# Mutating a nanobody against a diguanylate cyclase

The binder covers a patch of strands, flanked by a helix and loops, on a diguanylate cyclase from *Pseudoalteromonas espejiana*. The patch has hydrophobic side chains in the middle and charged ones around the rim.

Target sequence: MECGDDLAIILIDIDHFKLFNDRYGHVEGDLCLYNVAQAIACTVSRTEDFVARYGGEEFVVLLPQTDKQGALFIAEHIQKAIEELQIPHADSFTGYLTLSMGINAINKDVECAQKDFIKAADSALYYSKRQGRNCLALS

Starting nanobody: QVQLVESGGGLVQPGGSLRLSCAASRSISDFLLMGWYRQAPGKERESVASHLGEDMKLYADSVKGRFTISRDNAKNTVYLQMNSLKPEDTAVYYCTTLDLRRLKLSWGQGTQVTVSS

All structures and outcomes here come from computation, not experiment. Numbering runs sequentially along each chain, without an antibody scheme. Each candidate mutates the parent sequence, meaning the best binder so far, and replaces it only if predicted to bind better.

## Candidate 1

The predicted verdict on S to R at position 50 is greatly reduced binding. This CDR2 position still touches target F50, but binder S47 loses that contact, and binder D30 and F31 lose backbone hydrogen bonds to target Q114. Arginine may be too bulky here.

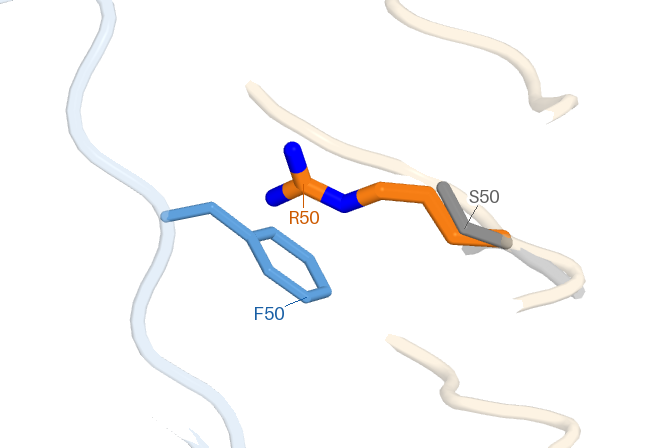
S to R at position 50, with the old side chain gray, the new one orange and target F50 blue. The close-ups each come from a single predicted structure, whose polar contacts are dashed; the discussion ignores those that don't recur across predictions.

## Candidate 2

S to T at position 29 and L to I at position 103, placed in the parent sequence, shift predicted binding unfavorably. Binder T29 keeps the backbone hydrogen bond to target Q114. In CDR3, I103 loses target I106 and L100 loses target C112 and A113, suggesting a looser loop.

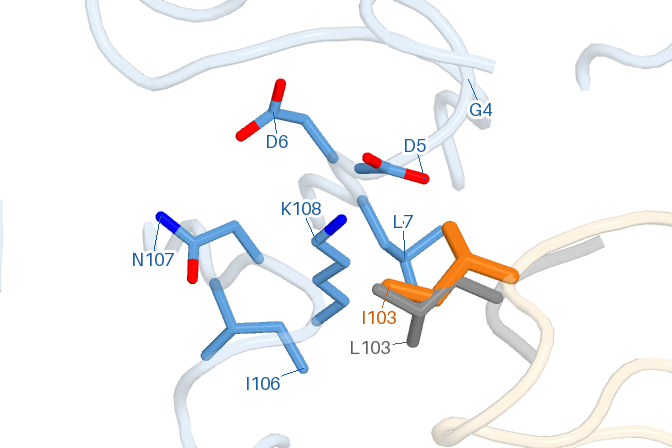
L to I at position 103, among target D5, L7, I106 and K108.

## Candidate 3

Modeling suggests that, with L to E at position 103, the binder loses affinity. Leucine's packing, including against target L7 and I106, gives way to a carboxylate near target D5. Lost hydrophobic contact and charge repulsion probably both matter.

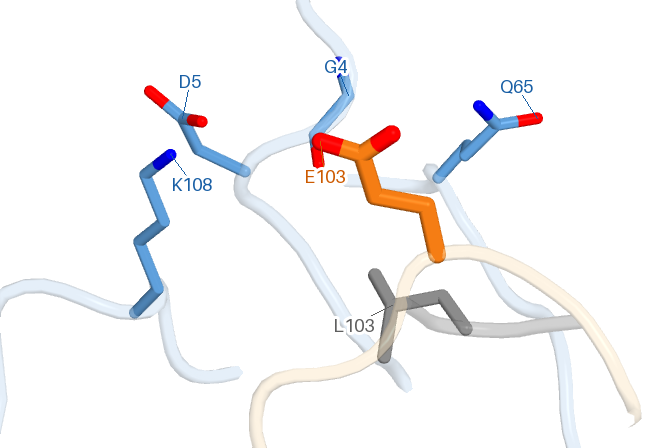
L to E at position 103 near target D5 and K108, with the old binder overlaid on the new pose.

## Candidate 4

Predicted consequence of L to H at position 32 and L to V at position 33: greatly weakened binding. The parent's CDR1 leucines cover target F117 and I118 on the helix and F50 and L62 on the strands. The variant cannot be placed reliably, so its contacts are unknown.

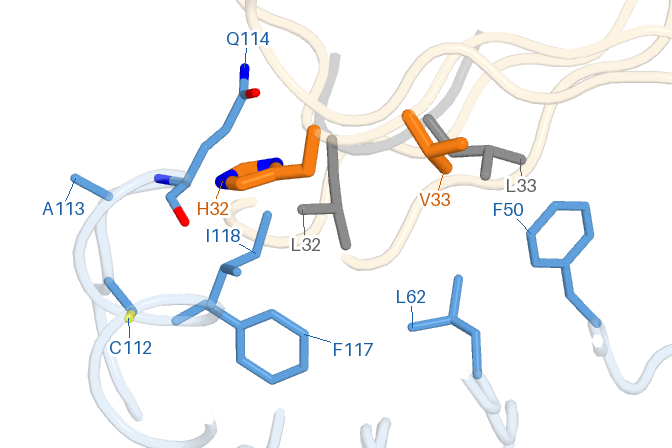
L to H at position 32 and L to V at position 33, overlaid on the earlier pose beside target F50, L62 and F117.

## Candidate 5

Given M to N at position 56, the model expects improved binding. This CDR2 residue keeps target Y54 but releases I118, while binder L52 gains target Y54 and binder L58 loses target V60. A shorter side chain may let the loop settle around the tyrosine. N56 is carried forward.

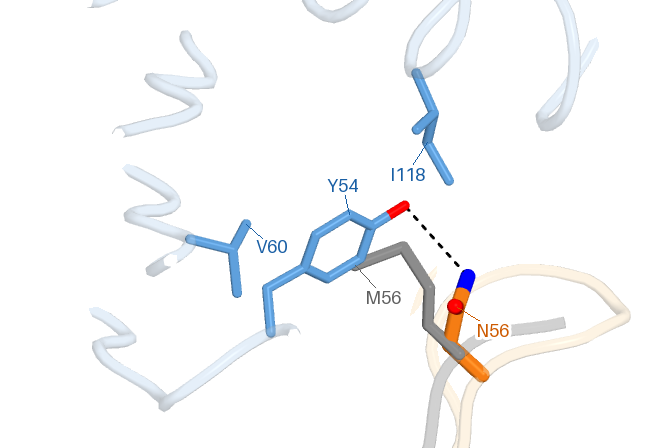
M to N at position 56, beside target Y54, V60 and I118.

## Candidate 6

For L to A at position 100, the computed verdict is reduced binding. Leucine rests against target Q114 and F117, whereas alanine only grazes Q114. Binder L32 also loses target L62. A methyl group seems too small to cover this end of the helix.

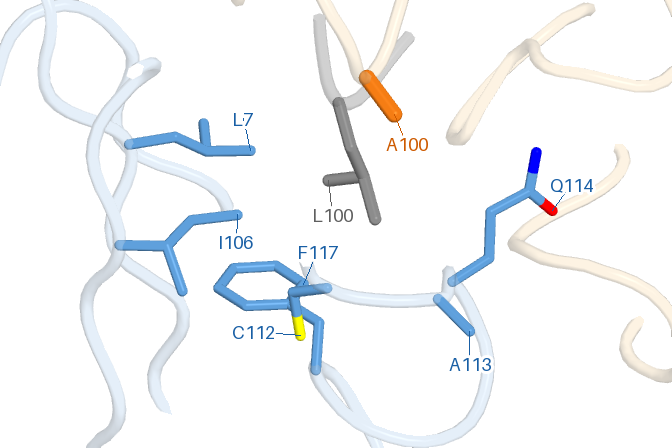
L to A at position 100, facing target Q114 and F117.

## Candidate 7

L to I at position 32 and L to F at position 100 leave predicted binding about where it was. The ring adds target L7, I106, C112 and A113, but binder I32 loses target L62 and binder F31 loses its backbone hydrogen bond to target Q114. Gains and losses may cancel. The parent sequence stays.

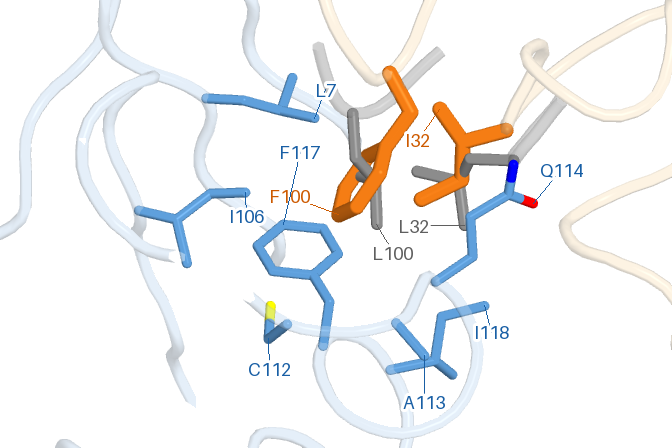
L to I at position 32 and L to F at position 100, near target I106, F117 and I118.

## Candidate 8

With L to R at position 32, modeling suggests a large loss of affinity. Leucine sits among target L62, Q114, F117 and I118, a mostly nonpolar site where burying a charge is probably costly. No dependable pose emerges for the variant.

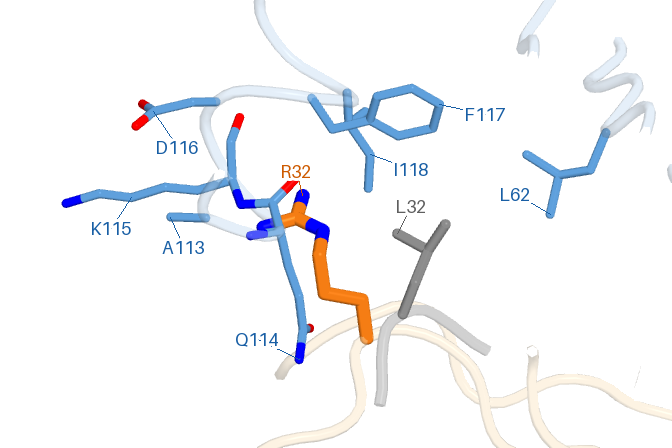
L to R at position 32, overlaid on the earlier pose beside target L62, F117 and I118.

## Candidate 9

Computed consequence of S to M at position 50: much weaker binding. Methionine still meets target F50, but CDR1 rearranges: F31 trades its hydrogen bond to target Q114 for contact with C112 and A113, and binder L32 loses target L62. Even uncharged bulk appears disruptive here.

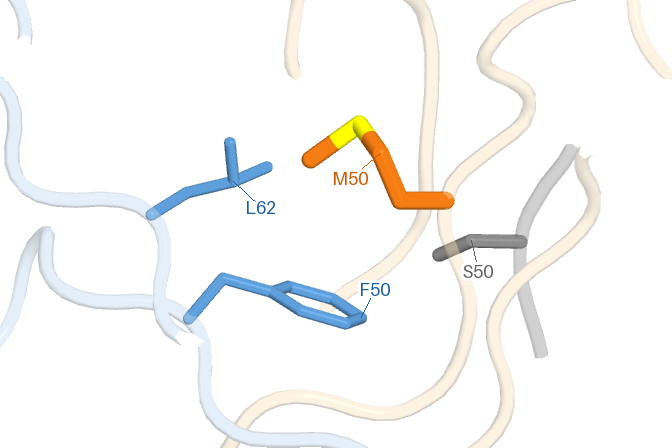
S to M at position 50, beside target F50 and L62.

## Candidate 10

Given N to V at position 56 and L to Y at position 58, the model expects diminished binding. Valine keeps target Y54, but binder Y58 loses it, and binder L52 loses target I118. The larger ring may fit these strands less well than leucine.

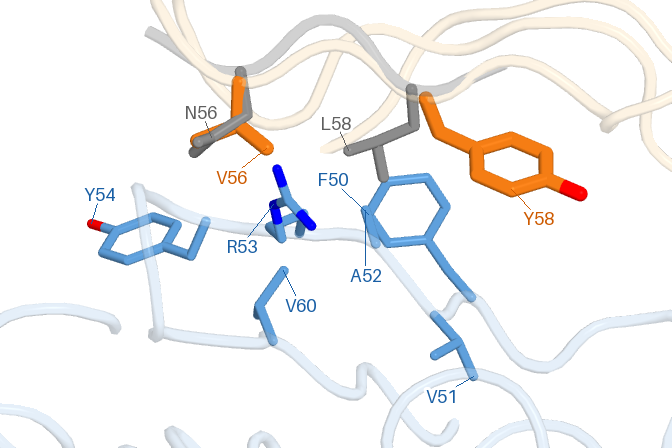
N to V at position 56 and L to Y at position 58 near target F50 and Y54, with the old binder overlaid on the new pose.

## Candidate 11

The predicted verdict on L to V at position 52 and L to F at position 58 is reduced binding. Phenylalanine adds target R53 and V60, but valine exchanges target Y54, V60 and I118 for F50. It may be too short to bridge strands and helix.

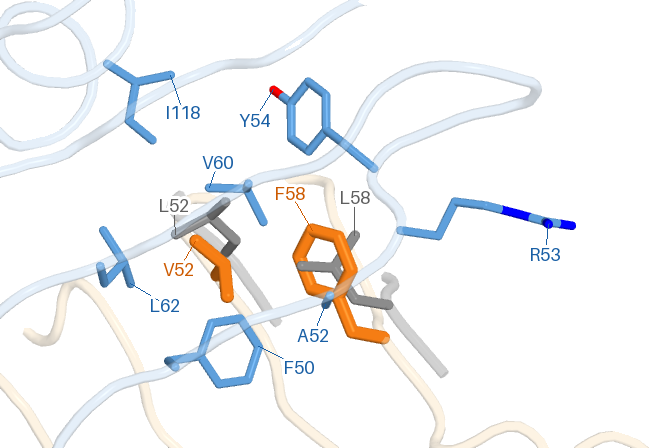
L to V at position 52 and L to F at position 58, among target F50, Y54, V60 and I118.

## Candidate 12

L to F at position 100 and L to G at position 103, placed in the parent sequence, shift predicted binding favorably. The ring again adds target L7, I106, C112 and A113, while glycine only skims the surface. Binder L98 gains target L62, and binder R101 hydrogen-bonds to the backbone of target V110. Glycine may free CDR3 to seat the ring, though neither mutation is tested alone. Both are carried forward.

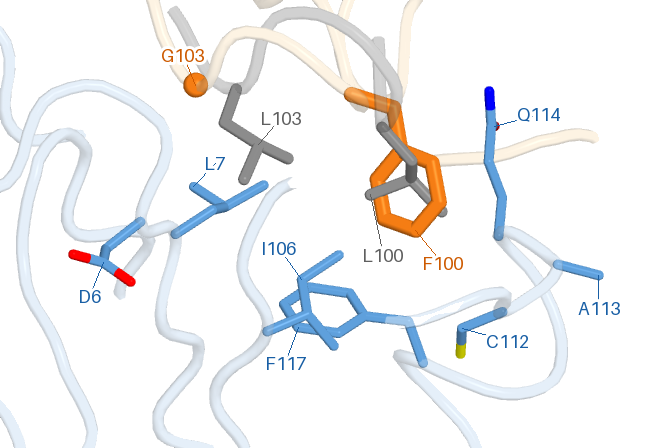
L to F at position 100 and L to G at position 103, near target L7, I106 and F117.

## Candidate 13

Modeling suggests that, with S to I at position 50 and L to V at position 98, affinity falls sharply. Isoleucine reaches target L62, but valine in CDR3 gives up close packing against target L7, L62 and P64. Binder S29 and R101 lose their hydrogen bonds to the target. Crowding at one site and a gap at the other could both contribute.

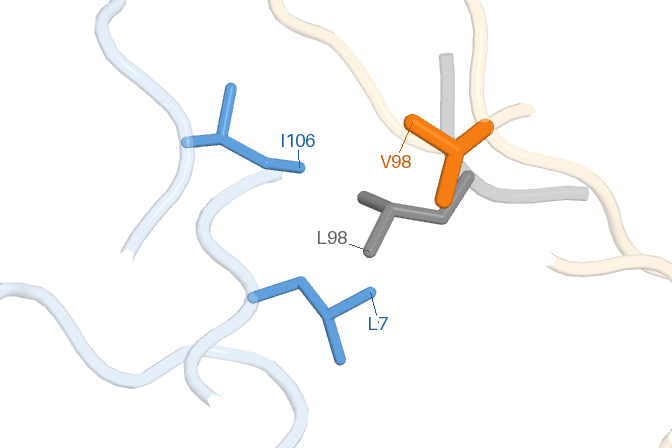
L to V at position 98 near target L7 and I106, with the old binder overlaid on the new pose.

## Candidate 14

Expected consequence of F to Y at position 31 and G to T at position 103: weakened binding. Either ring only brushes target Q114. Threonine adds a hydrogen bond to the backbone of target G4 and packs against D5, D6 and L7, while binder L32 loses target Q114. These contacts do not clearly explain the decline.

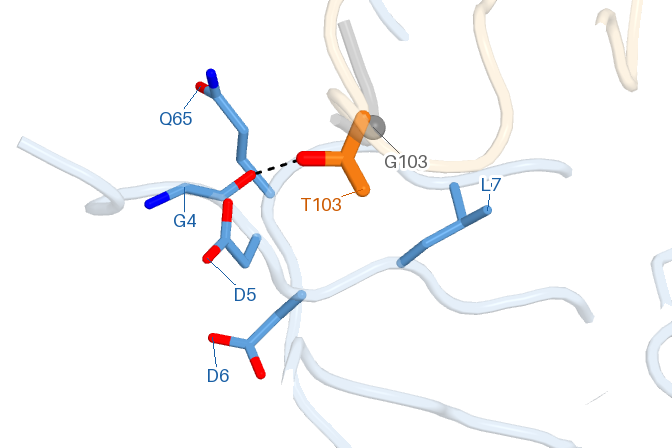
G to T at position 103, beside target G4, D5, D6 and L7.

## Candidate 15

Given L to Y at position 58 and L to M at position 98, the model expects greatly diminished binding. Tyrosine trades target F50 and Y54 for R53, and binder M98 and F100 both lose target L7. Hydrophobic packing appears to suffer under both CDR2 and CDR3.

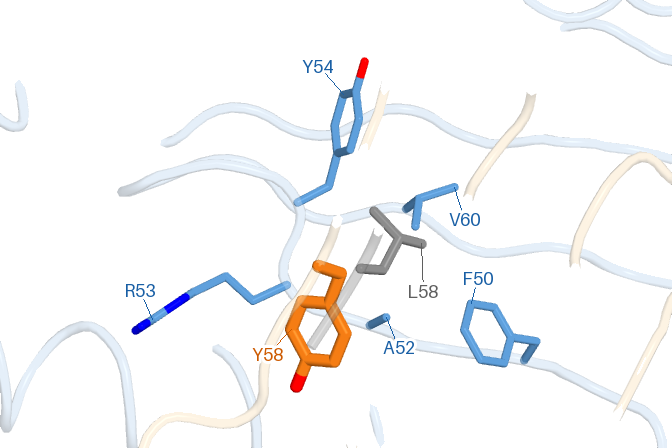
L to Y at position 58, facing target F50, R53 and Y54.

## Candidate 16

For L to V at position 58 and F to Y at position 100, the computed verdict is greatly reduced binding. Valine keeps leucine's partners, but tyrosine loses target L7 and A113, perhaps because its hydroxyl suits that nonpolar site poorly. New hydrogen bonds to target Y54 and Q114 do not compensate.

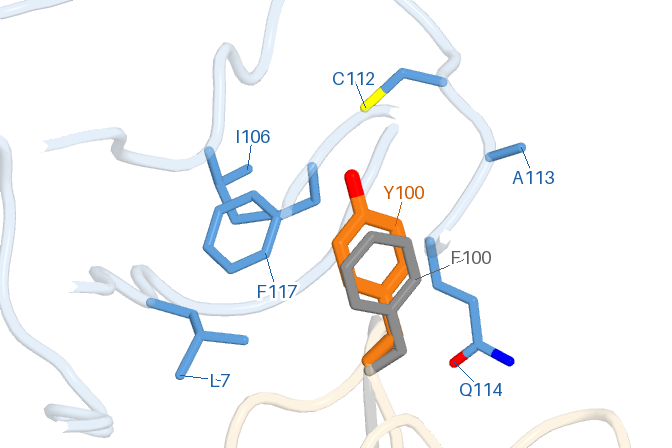
F to Y at position 100, among target L7, I106, A113 and F117.

## Candidate 17

L to V at position 98 and R to F at position 101 shift predicted binding unfavorably. Valine keeps target L7 but falls short of L62 and P64. Arginine's hydrogen bonds to the backbone of target K108 and V110, which a phenyl ring cannot make, give way to a backbone bond with target D5.

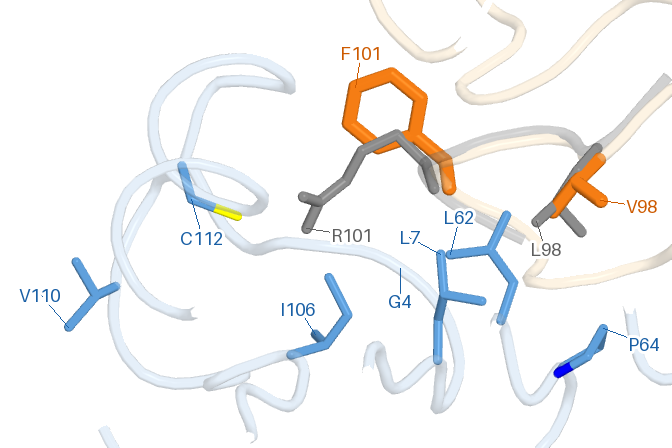
L to V at position 98 and R to F at position 101, near target L7, L62, P64 and V110.

## Candidate 18

Modeling suggests that, with L to I at position 98 and L to R at position 105, the binder gains affinity. Isoleucine retains target L7, L62 and P64. Arginine in CDR3 still touches target E48 and adds hydrogen bonds to the backbone of E48 and D49, an acidic loop that plausibly welcomes its charge. Binder G103 gains a backbone bond with target Q65, although binder F100 loses target L7. Both mutations are kept, their separate effects unknown.

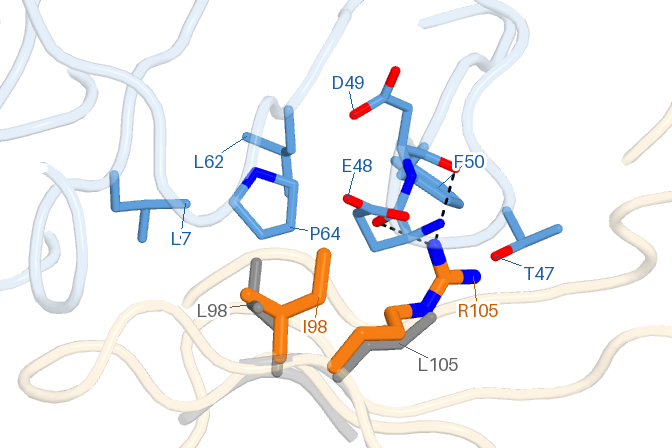
L to I at position 98 and L to R at position 105, near target L7, E48, D49 and L62.

## The resulting design

Candidate 18 is the best overall and is predicted to bind far better than the start, with a confidently modeled interface. It carries N56, I98, F100, G103 and R105.

Final sequence: QVQLVESGGGLVQPGGSLRLSCAASRSISDFLLMGWYRQAPGKERESVASHLGEDNKLYADSVKGRFTISRDNAKNTVYLQMNSLKPEDTAVYYCTTIDFRRGKRSWGQGTQVTVSS

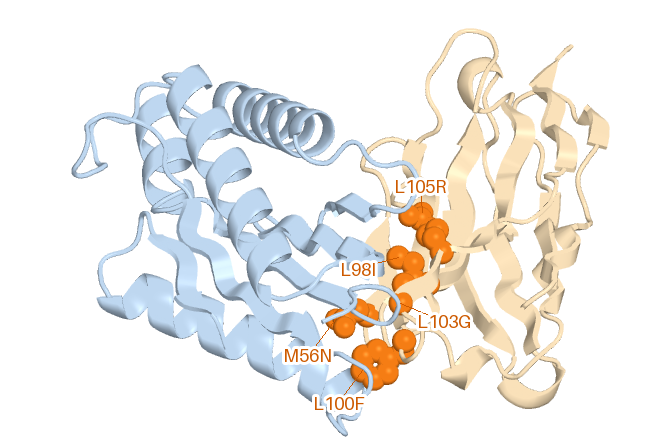
The final complex, with the target pale blue, the binder pale orange and the mutated side chains as orange spheres.

## What this target wants

The predictions favor a closely fitted hydrophobic center. Binder L32 and L52 bridge the target's strands and helix, binder L33 and L58 cover target F50, and leucine or isoleucine at position 98 spans target L7, L62 and P64. They also favor binder F100 against target I106 and F117 when paired with G103, and a small serine at position 50.

At the rim, the preferred design is polar: binder N56 meets target Y54, binder R101 and R105 hydrogen-bond to target loop backbones, and binder D61, never varied, forms a salt bridge with target R53.

Single mutations argue against bulk at position 50, arginine at 32, alanine at 100 and glutamate at 103. Paired mutations argue, less directly, against replacing L58, valine at 52 or 98, methionine at 98 and tyrosine at 100.